The binder in this exercise covers a surface made of helices and a short loop on a winged helix-turn-helix transcriptional regulator from Cetobacterium. Aromatic side chains lie there among polar and charged ones.

The target sequence, possibly one domain of the protein: MKIREKYTCPLELAYDILKGKWKMVILYQIHWRGKASLSELENDIVGINQKMLLQHLKELMKFGFVEKYNYEGYPLRVEYFLTENRGKKVVKVLEMMQDIGKEILDEIEK

The starting binder, a nanobody (VHH) of 114 residues: DVQLQESGGGLVQAGGSLRLSCAASGSVSSFQVMGWWRQAPGKEREFVARIDRKGDTLLADSVKGRFTISIDSAENTLALQMNRLKPEDTAVYYCFAFKFYPYWGQGTQVTVSS

Here is the predicted structure of the unmutated complex.
């Protein structure tokens, strides 16, 4: 993702980074697990493939939401976790979004 | 809807042990993740431990070596064994289960006196 030359509001930048089908769900899955492997995220996020998952993780790491840990030894393992500052801040936003989504879904169900 | 109920909290002296249990209305094996968070007065709720469907565990650095998380399939419960308790462990402990949405118990008070 490229940063725009001009923004009306910093909210637009945050939205550009987080928007799309998968990024918010990826962050939320990592949060509730504490740490997550690539396979755990791929298995539990409906419809994502490994290529898209890696692309999104790379972008989320670039903007300081996610970090990875490379385990030494065999088998090679990589795990992802949310950063202490920006990662924790975004979780509060996602929790509010989920609450809104749950409320609307319950109304649709009747 | 998923219902979670914690038990096993109480008052204990520093250095002591407690075992928390969490009963779920559905099968504990059906959740993607189960775990424990805690909240001390005036502080944010913080992660303590979680266990996934494969039995893989993760504990917060502050409790590593002292706490153990497990699932008892026969009892259909999640457990947290807490050893060498410190006053800093004083908090309300919440059972948590994740299956597309986070479900929370009502919490059980753990108080560690010096």
């Amino acid at each position: 993702m490229k940063i725009r030359e001009k923004y009306t509001c910093p909210l637009e930048l945050a939205y550009d980074i987080l928007k799309g089908k998968w990024k918010m769900v990826i962050l939320y899955q990592i949060h509730w697990r504490g740490k997550a492997s690539l396979s755990e995220l791929e298995n539990d996020i409906v419809g994502i493939n490994q290529k898209m998952l890696l692309q999104h993780l790379k972008e989320l790491m670039k903007f300081g939401f996610v970090e990875k840990y490379n385990y030494e030894g065999y088998p090679l393992r990589v795990e992802y976790f949310l950063t202490e500052n920006r990662g924790k801040k975004v979780v509060k936003v996602l929790e509010m979004m989920q609450d809104i989504g749950k409320e609307i879904l319950d109304e649709i169900e009747k | 809807d998923v219902q979670l109920q914690e038990s096993g909290g109480g008052l204990v002296q520093a250095g002591g042990s407690l075992r928390l249990s969490c009963a779920a209305s559905g099968s504990v094996s059906s959740f993607q993740v189960m775990g424990w968070w805690r909240q001390a007065p005036g502080k944010e709720r913080e992660f303590v431990a979680r266990i996934d469907r494969k039995g893989d565990t993760l504990l917060a650095d502050s409790v590593k070596g002292r706490f153990t998380i497990s699932i008892d399939s026969a009892e259909n419960t999640l457990a947290l064994q807490m050893n060498r308790l410190k006053p800093e462990d004083t908090a309300v402990y919440y059972c948590f289960a994740f299956k597309f949405y986070p479900y929370w118990g009502q919490g059980t008070q753990v108080t560690v006196s010096s």

Numbering runs sequentially along each chain, not by an antibody scheme. Every structure and every effect on binding here is a computed prediction, not a measurement. Each step makes substitutions in the binder and compares the result with the incumbent, the best design so far.

## Step 1

Asp52, in CDR2, sits near the like charge of target Glu40, and Pro102, in CDR3, packs on target Tyr28 and Trp32. Is predicted binding better after Asp52Arg + Pro102Trp?

No, it is far worse, and the variant cannot be placed on the target with confidence. Arginine might be expected to suit a nearby glutamate, but any benefit is hidden, perhaps because tryptophan overfills the proline's space.

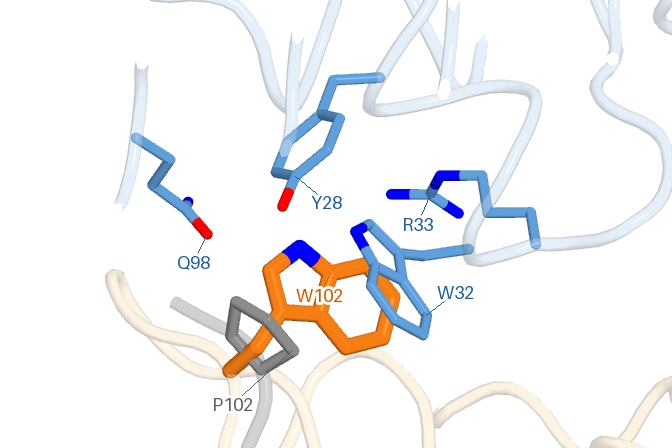
Pro102Trp, laid onto the earlier design's pose near target Tyr28, Trp32, Arg33 and Gln98, with the old side chain gray, the new one orange and target residues blue. In every panel, a dashed line is a polar contact in that particular model; the text counts only contacts that most of the models share.

## Step 2

Consider Phe98Val + Pro102Tyr. In CDR3, Phe98 rests against target Gln29 and Trp32, and Pro102 against target Tyr28 and Trp32. Does the pair raise, lower or preserve predicted binding?

It lowers it sharply, leaving no reliable pose. Both substitutions disturb the packing around target Trp32, one removing bulk and one adding it, so either could be responsible.

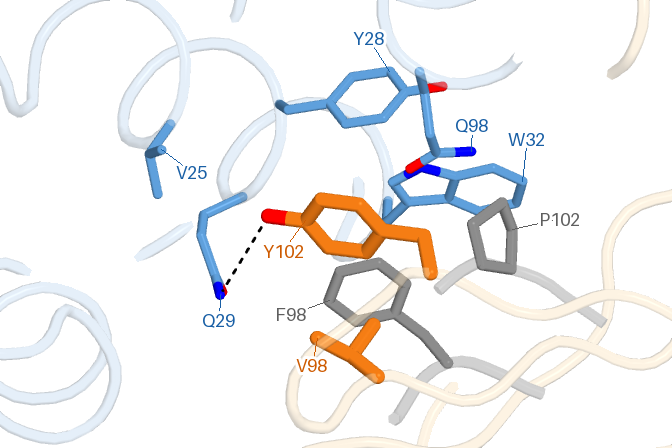
Phe98Val + Pro102Tyr, with target Tyr28, Gln29 and Trp32.

## Step 3

Arg50, in CDR2, lies along target Arg33 and hydrogen-bonds to its backbone, while Pro102 meets target Tyr28 and Trp32. Is Arg50Glu + Pro102Trp a predicted gain in affinity?

No, modelled affinity falls steeply, and the pose is again uncertain. A glutamate side chain cannot donate arginine's hydrogen bond, but its cost cannot be separated from that of the tryptophan.

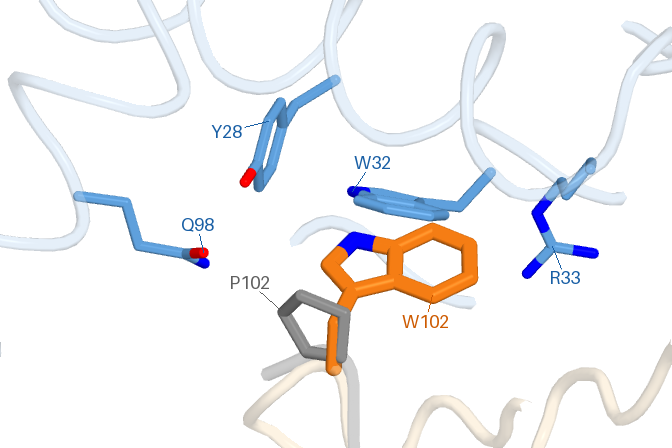
Pro102Trp, laid onto the earlier design's pose beside target Tyr28, Trp32 and Arg33.

## Step 4

Val33, in CDR1, touches target Arg33, and Leu58, in CDR2, covers target Gly34 and Lys35. What affinity change is expected for Val33Phe + Leu58Ala?

An increase, and this becomes the incumbent. Phe33 reaches target Trp32 as well as Arg33. Ala58 keeps only target Lys35, while framework Phe47 now packs on target Arg33 and Gly34. The ring may fill spare room as the alanine lets the loop settle closer, though neither is tested alone.

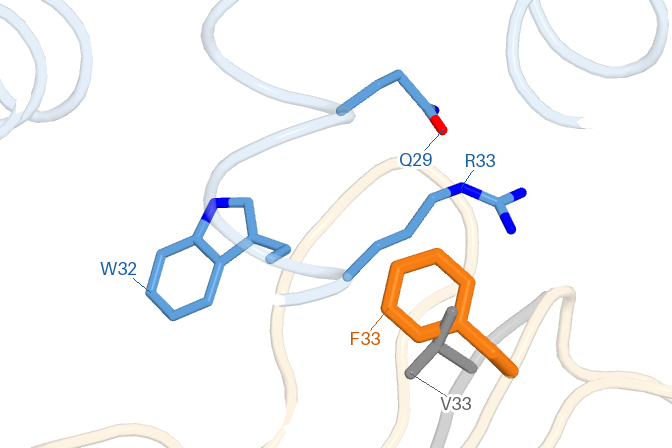
Val33Phe, with target Gln29, Trp32 and Arg33.

## Step 5

In the new incumbent, Pro102 still presses on target Trp32. Is computed binding better after Pro102Trp alone?

No, it is much worse, with no dependable pose. This substitution is harmful by itself and could account for steps 1 and 3. Proline is compact and restricts the backbone, and tryptophan probably supplies neither the fit nor the loop shape.

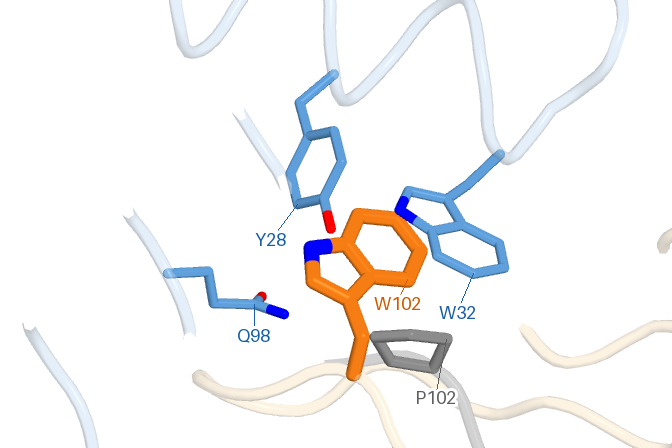
Pro102Trp, with target Tyr28, Trp32 and Gln98.

## Step 6

Consider Ser30Arg + Asp52Thr. Ser30, in CDR1, has no lasting contact with the target, and Asp52 lies near target Glu40. Does the pair raise, lower or preserve predicted binding?

It raises it, and both substitutions are carried forward. Arg30 also finds no stable partner, while Thr52 just grazes target Arg33 and Glu40. Relief of repulsion between two carboxylates is the likeliest explanation, though arginine may contribute indirectly.

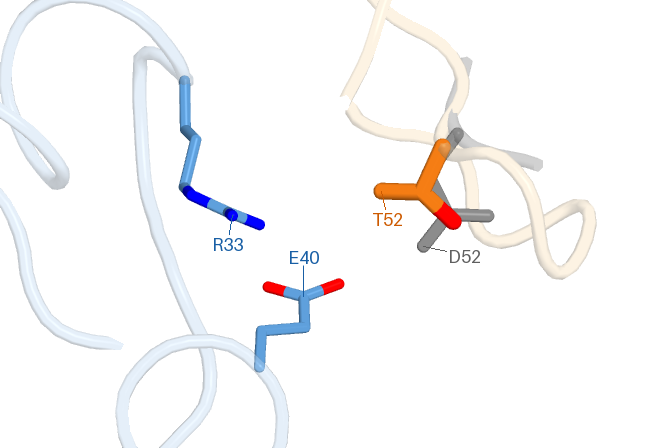
Asp52Thr, with target Arg33 and Glu40.

## Step 7

Tyr101, in CDR3, packs on target Gln98 and Lys102 and hydrogen-bonds to target Asp99. Is Tyr101Gly a predicted gain in affinity?

Yes, modelled affinity improves, giving a new incumbent. Yet Gly101 only brushes target Gln98, and the salt bridge from framework Glu44 to target Lys92 disappears. The contacts do not explain the gain. Glycine may let the loop turn more easily next to Pro102.

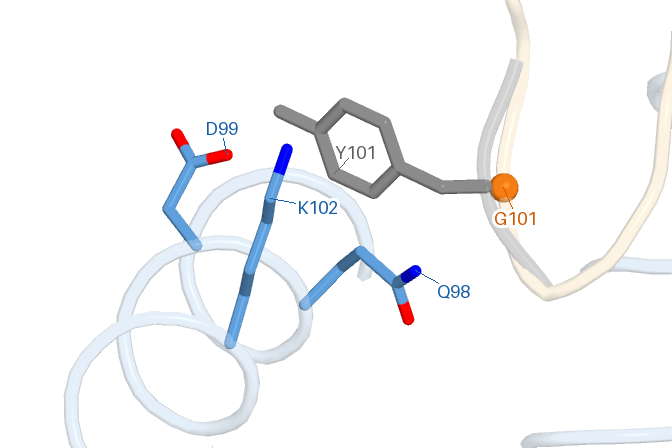
Tyr101Gly, with target Gln98, Asp99 and Lys102.

## Step 8

Leu59, in CDR2, lightly touches target Lys35, and Pro102 sits on target Trp32. What affinity change is expected for Leu59Pro + Pro102Gly?

A large decrease. Pro59 stays marginal, Gly102 only skims target Tyr28, Trp32 and Lys102, and framework Trp37 loses its hold on target Trp32. A new salt bridge from binder Glu44 to target Lys88 does not compensate. Position 102 may need proline's particular shape, although Pro59 could share the blame.

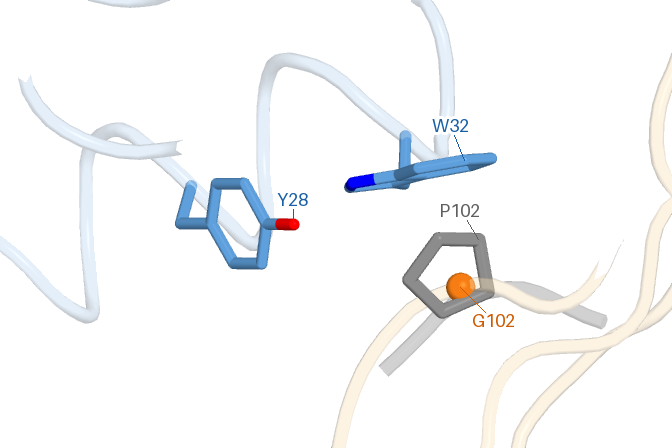
Pro102Gly, with target Tyr28 and Trp32.

## Step 9

Phe33 spans target Trp32 and Arg33. Phe100, in CDR3, packs on target Leu105 and makes a backbone hydrogen bond to target Gln98. Is predicted binding better after Phe33Leu + Phe100Trp?

No, it is worse. Trp100 keeps both contacts and binder Asp61 gains a salt bridge to target Lys35, but Leu33 no longer reaches target Trp32. That lost aromatic contact is the more visible cause.

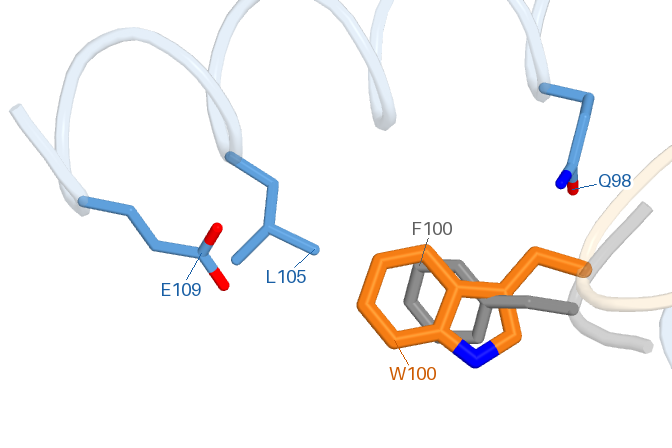
Phe100Trp, with target Gln98, Leu105 and Glu109.

## Step 10

Consider Asp56Asn, in CDR2, where the aspartate is close to the negative charge of target Glu40. Does it raise, lower or preserve predicted binding?

It roughly preserves it, so the incumbent stands. Asn56 makes only glancing contact with target Glu40. Removing a like charge brings no evident benefit here, perhaps because water screens this one.

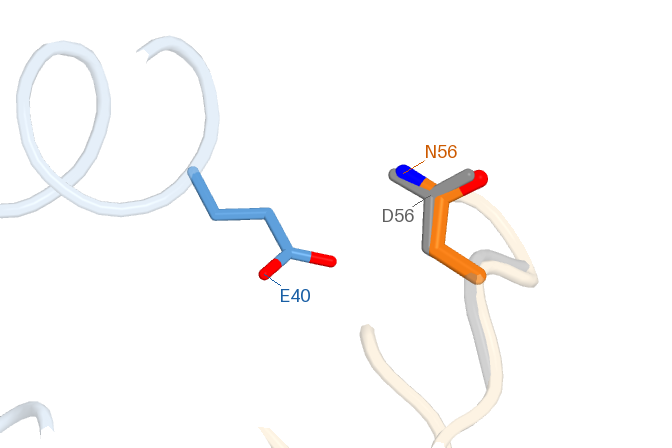
Asp56Asn, with target Glu40.

## Step 11

Phe98 now lies against target Tyr28 and Trp32, and Gly101 is just within reach of target Gln98. Is Phe98Gly + Gly101Asp a predicted gain in affinity?

No, computed affinity drops greatly. Asp101 forms a salt bridge with target Lys102, but Gly98 holds nothing, and Phe100 loses its backbone bond to target Gln98. The new charge pair probably cannot replace a ring packed against two aromatics, and giving up Gly101 may add to the cost.

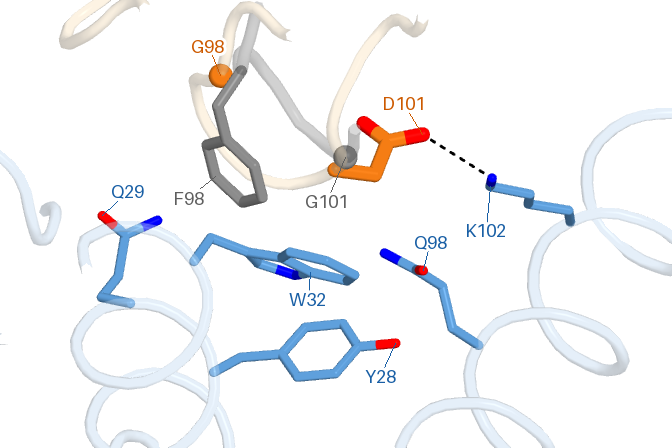
Phe98Gly + Gly101Asp, with target Tyr28, Trp32, Gln98 and Lys102.

## Step 12

In CDR3, Phe96 packs on target Trp32, and Phe98 on target Tyr28 and Trp32. What affinity change is expected for Phe96Leu + Phe98Tyr?

An increase, and both substitutions join the incumbent. Leu96 and Tyr98 touch the same residues as before, so the contacts offer no clear reason. Leucine may ease crowding around the target tryptophan, while tyrosine keeps a ring and adds a polar tip.

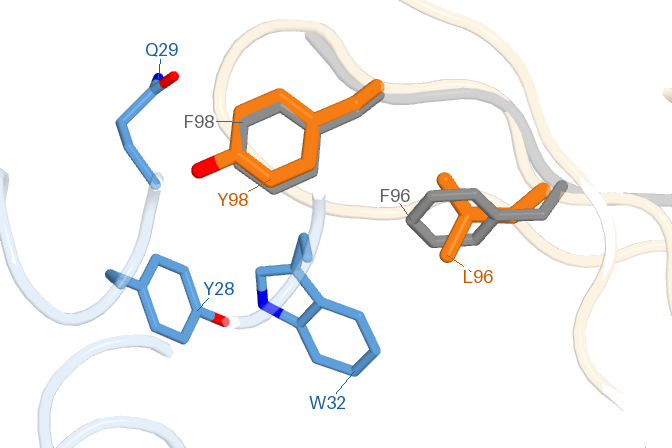
Phe96Leu + Phe98Tyr, with target Tyr28, Gln29 and Trp32.

## Step 13

Leu59 now makes a backbone hydrogen bond to target Lys35, and Tyr98 rests on target Tyr28 and Trp32. Is modelled binding better after Leu59Trp + Tyr98Val?

No, it is far worse. Trp59 retains the backbone bond, but Val98 touches only target Trp32, and the bond from Phe100 to target Gln98 is lost. Valine seems too short to bridge the two target rings.

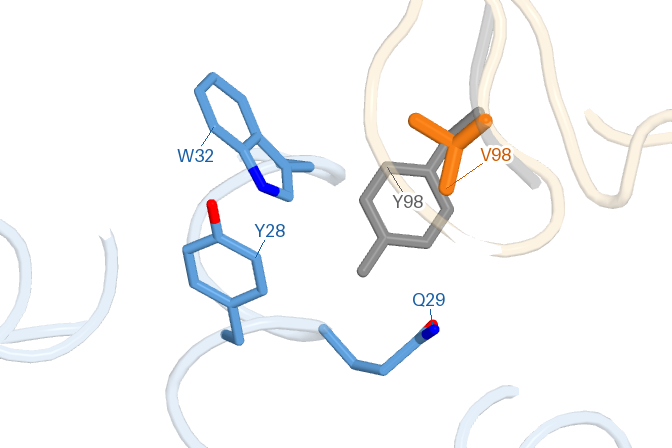
Tyr98Val, with target Tyr28, Gln29 and Trp32.

## Step 14

Consider Thr52Asp + Tyr98Phe. Thr52 skims target Arg33 and Glu40, and Tyr98 packs on target Tyr28 and Trp32. Do these two reversions raise, lower or preserve predicted binding?

They lower it. Phe98 keeps both aromatic contacts, while Asp52 puts a negative charge back beside target Glu40. This fits the repulsion inferred in step 6, though the missing hydroxyl may also matter.

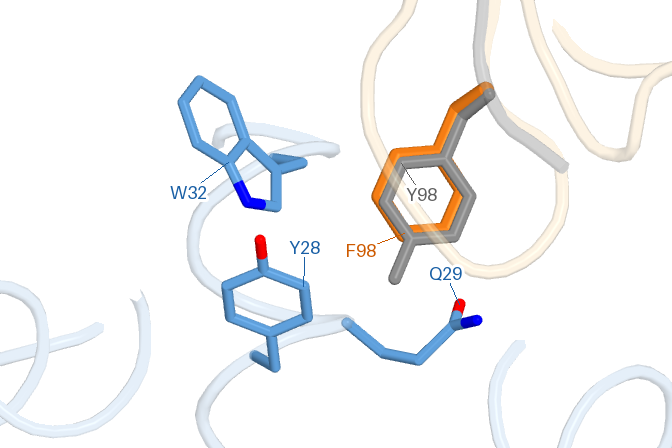
Tyr98Phe, with target Tyr28, Gln29 and Trp32.

## Step 15

Gln32, in CDR1, hydrogen-bonds to target Gln29 and to the backbone of target Asp44, on which it also packs. Pro102 contacts target Trp32. Is Gln32Ser + Pro102Phe a predicted gain in affinity?

No, modelled affinity is greatly reduced. Ser32 bonds only to target Asp44. Phe102 packs on target Trp32, but Tyr98 leaves that residue for target Gln29 and Asp44, and the backbone bonds from Leu59 and Phe100 vanish. The larger ring may displace its neighbours, or serine's shorter reach may let the binder slip.

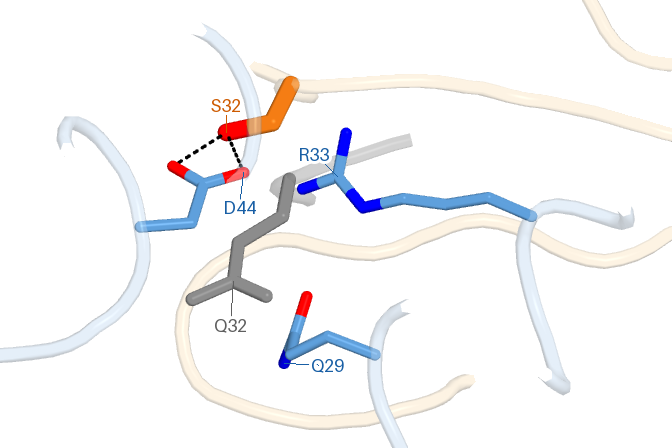
Gln32Ser, with target Gln29, Arg33 and Asp44.

## Step 16

Phe33 covers target Trp32 and Arg33, and Tyr98 covers target Tyr28 and Trp32. What affinity change is expected for Phe33Ala + Tyr98Asp?

A large decrease, with no trustworthy pose. Two rings are taken away from target Trp32 at once, and a carboxylate is probably a poor replacement against an aromatic surface.

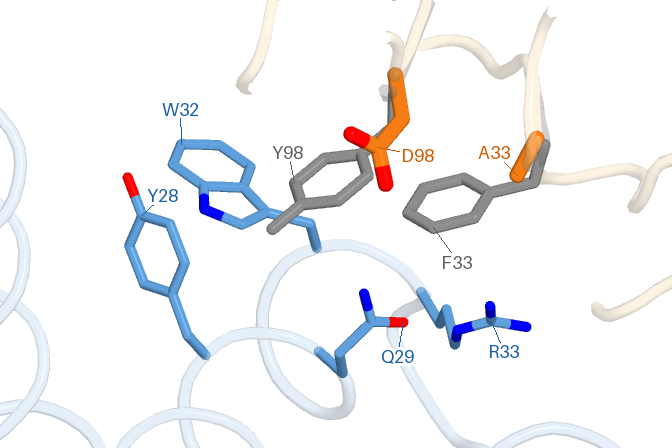
Phe33Ala + Tyr98Asp, laid onto the earlier design's pose near target Tyr28, Trp32 and Arg33.

## Step 17

Gln32 bonds to target Gln29 and Asp44. Arg50 packs on target Arg33, bonds to the backbone of target Arg33 and Lys35, and forms a salt bridge with target Glu40. Is predicted binding better after Gln32Asp + Arg50Pro?

No, it is much worse. Asp32 keeps the bond to target Gln29 but brings a like charge to target Asp44. Pro50 retains only the packing, having neither a charge nor a hydrogen bond donor. Either change could explain the loss.

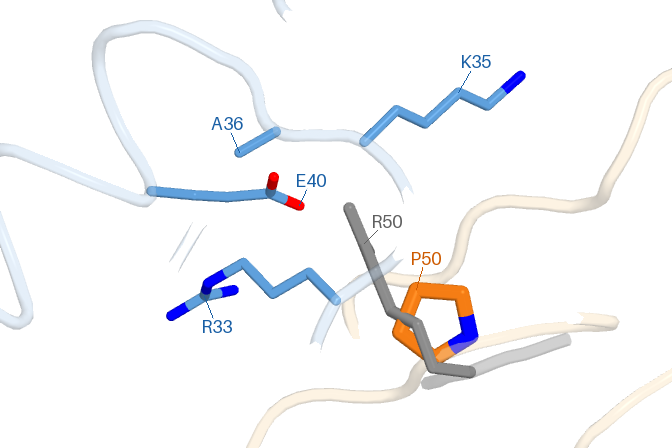
Arg50Pro, with target Arg33, Lys35, Ala36 and Glu40.

## Step 18

Consider Tyr98Val + Gly101Arg. Tyr98 lies on target Tyr28 and Trp32, and Gly101 grazes target Gln98. Does the pair raise, lower or preserve computed binding?

It lowers it markedly. Val98 hardly reaches target Trp32, Arg101 finds no consistent partner, and Leu59 loses its backbone bond to target Lys35. As in step 13, the missing ring is the likely cause, though arginine may also disturb the loop.

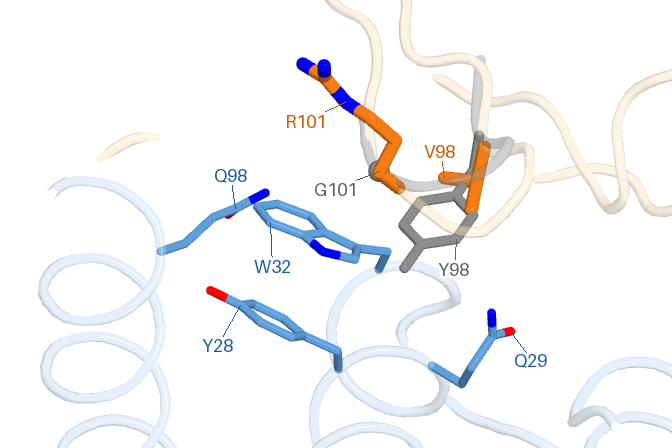
Tyr98Val + Gly101Arg, with target Tyr28, Trp32 and Gln98.

## Step 19

Phe33 packs on target Trp32 and Arg33, while Phe100 packs on target Leu105 and bonds through its backbone to target Gln98. Is Phe33Val + Phe100Leu a predicted gain in affinity?

No, modelled affinity falls. Val33 keeps target Arg33 but loses Trp32, and Leu100 keeps the backbone bond but loses target Leu105. Both smaller side chains appear to leave nonpolar surface uncovered.

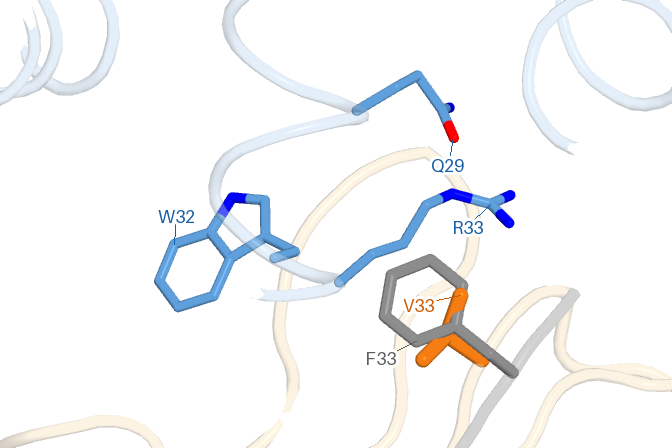
Phe33Val, with target Gln29, Trp32 and Arg33.

## What the predictions favor

The best design is the incumbent from step 12, carrying Ser30Arg + Val33Phe + Asp52Thr + Leu58Ala + Phe96Leu + Phe98Tyr + Tyr101Gly. It is predicted to bind far better than the start, with a confidently modelled interface.

Its sequence: DVQLQESGGGLVQAGGSLRLSCAASGSVSRFQFMGWWRQAPGKEREFVARITRKGDTALADSVKGRFTISIDSAENTLALQMNRLKPEDTAVYYCLAYKFGPYWGQGTQVTVSS

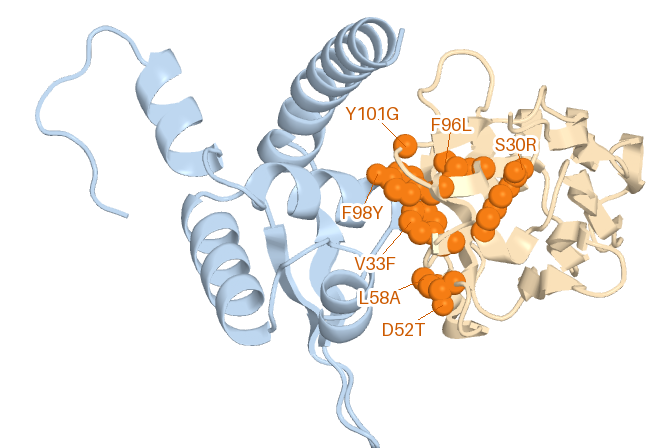
The final complex, with the target pale blue, the binder pale orange and side chains that differ from the start shown as orange spheres.

The predictions favor a close nonpolar fit around target Trp32, supplied by binder Phe33, Leu96, Tyr98 and Pro102 together with framework Trp37 and Trp104. Positions 33 and 98 appear to need aromatic rings, the first also covering target Arg33 and the second target Tyr28. Position 102 favors proline: every replacement, larger or smaller, comes with a large predicted loss, although only tryptophan is tested alone.

Around this core, the models favor long polar side chains at binder Gln32, reaching target Gln29 and Asp44, and at Arg50, tying the backbone of target Arg33 and Lys35 to target Glu40. Binder Phe100 covers target Leu105, and glycine is preferred to tyrosine at 101 despite touching less. The best design also has a small residue at 58 and a neutral one at 52, though evidence for these, as for most positions, comes from paired substitutions.

The things to avoid, on these predictions, are replacing Pro102, shrinking the rings at 33 and 98, stripping Arg50 of its polar contacts, and placing an acid at 52 beside target Glu40 or at 32 beside target Asp44.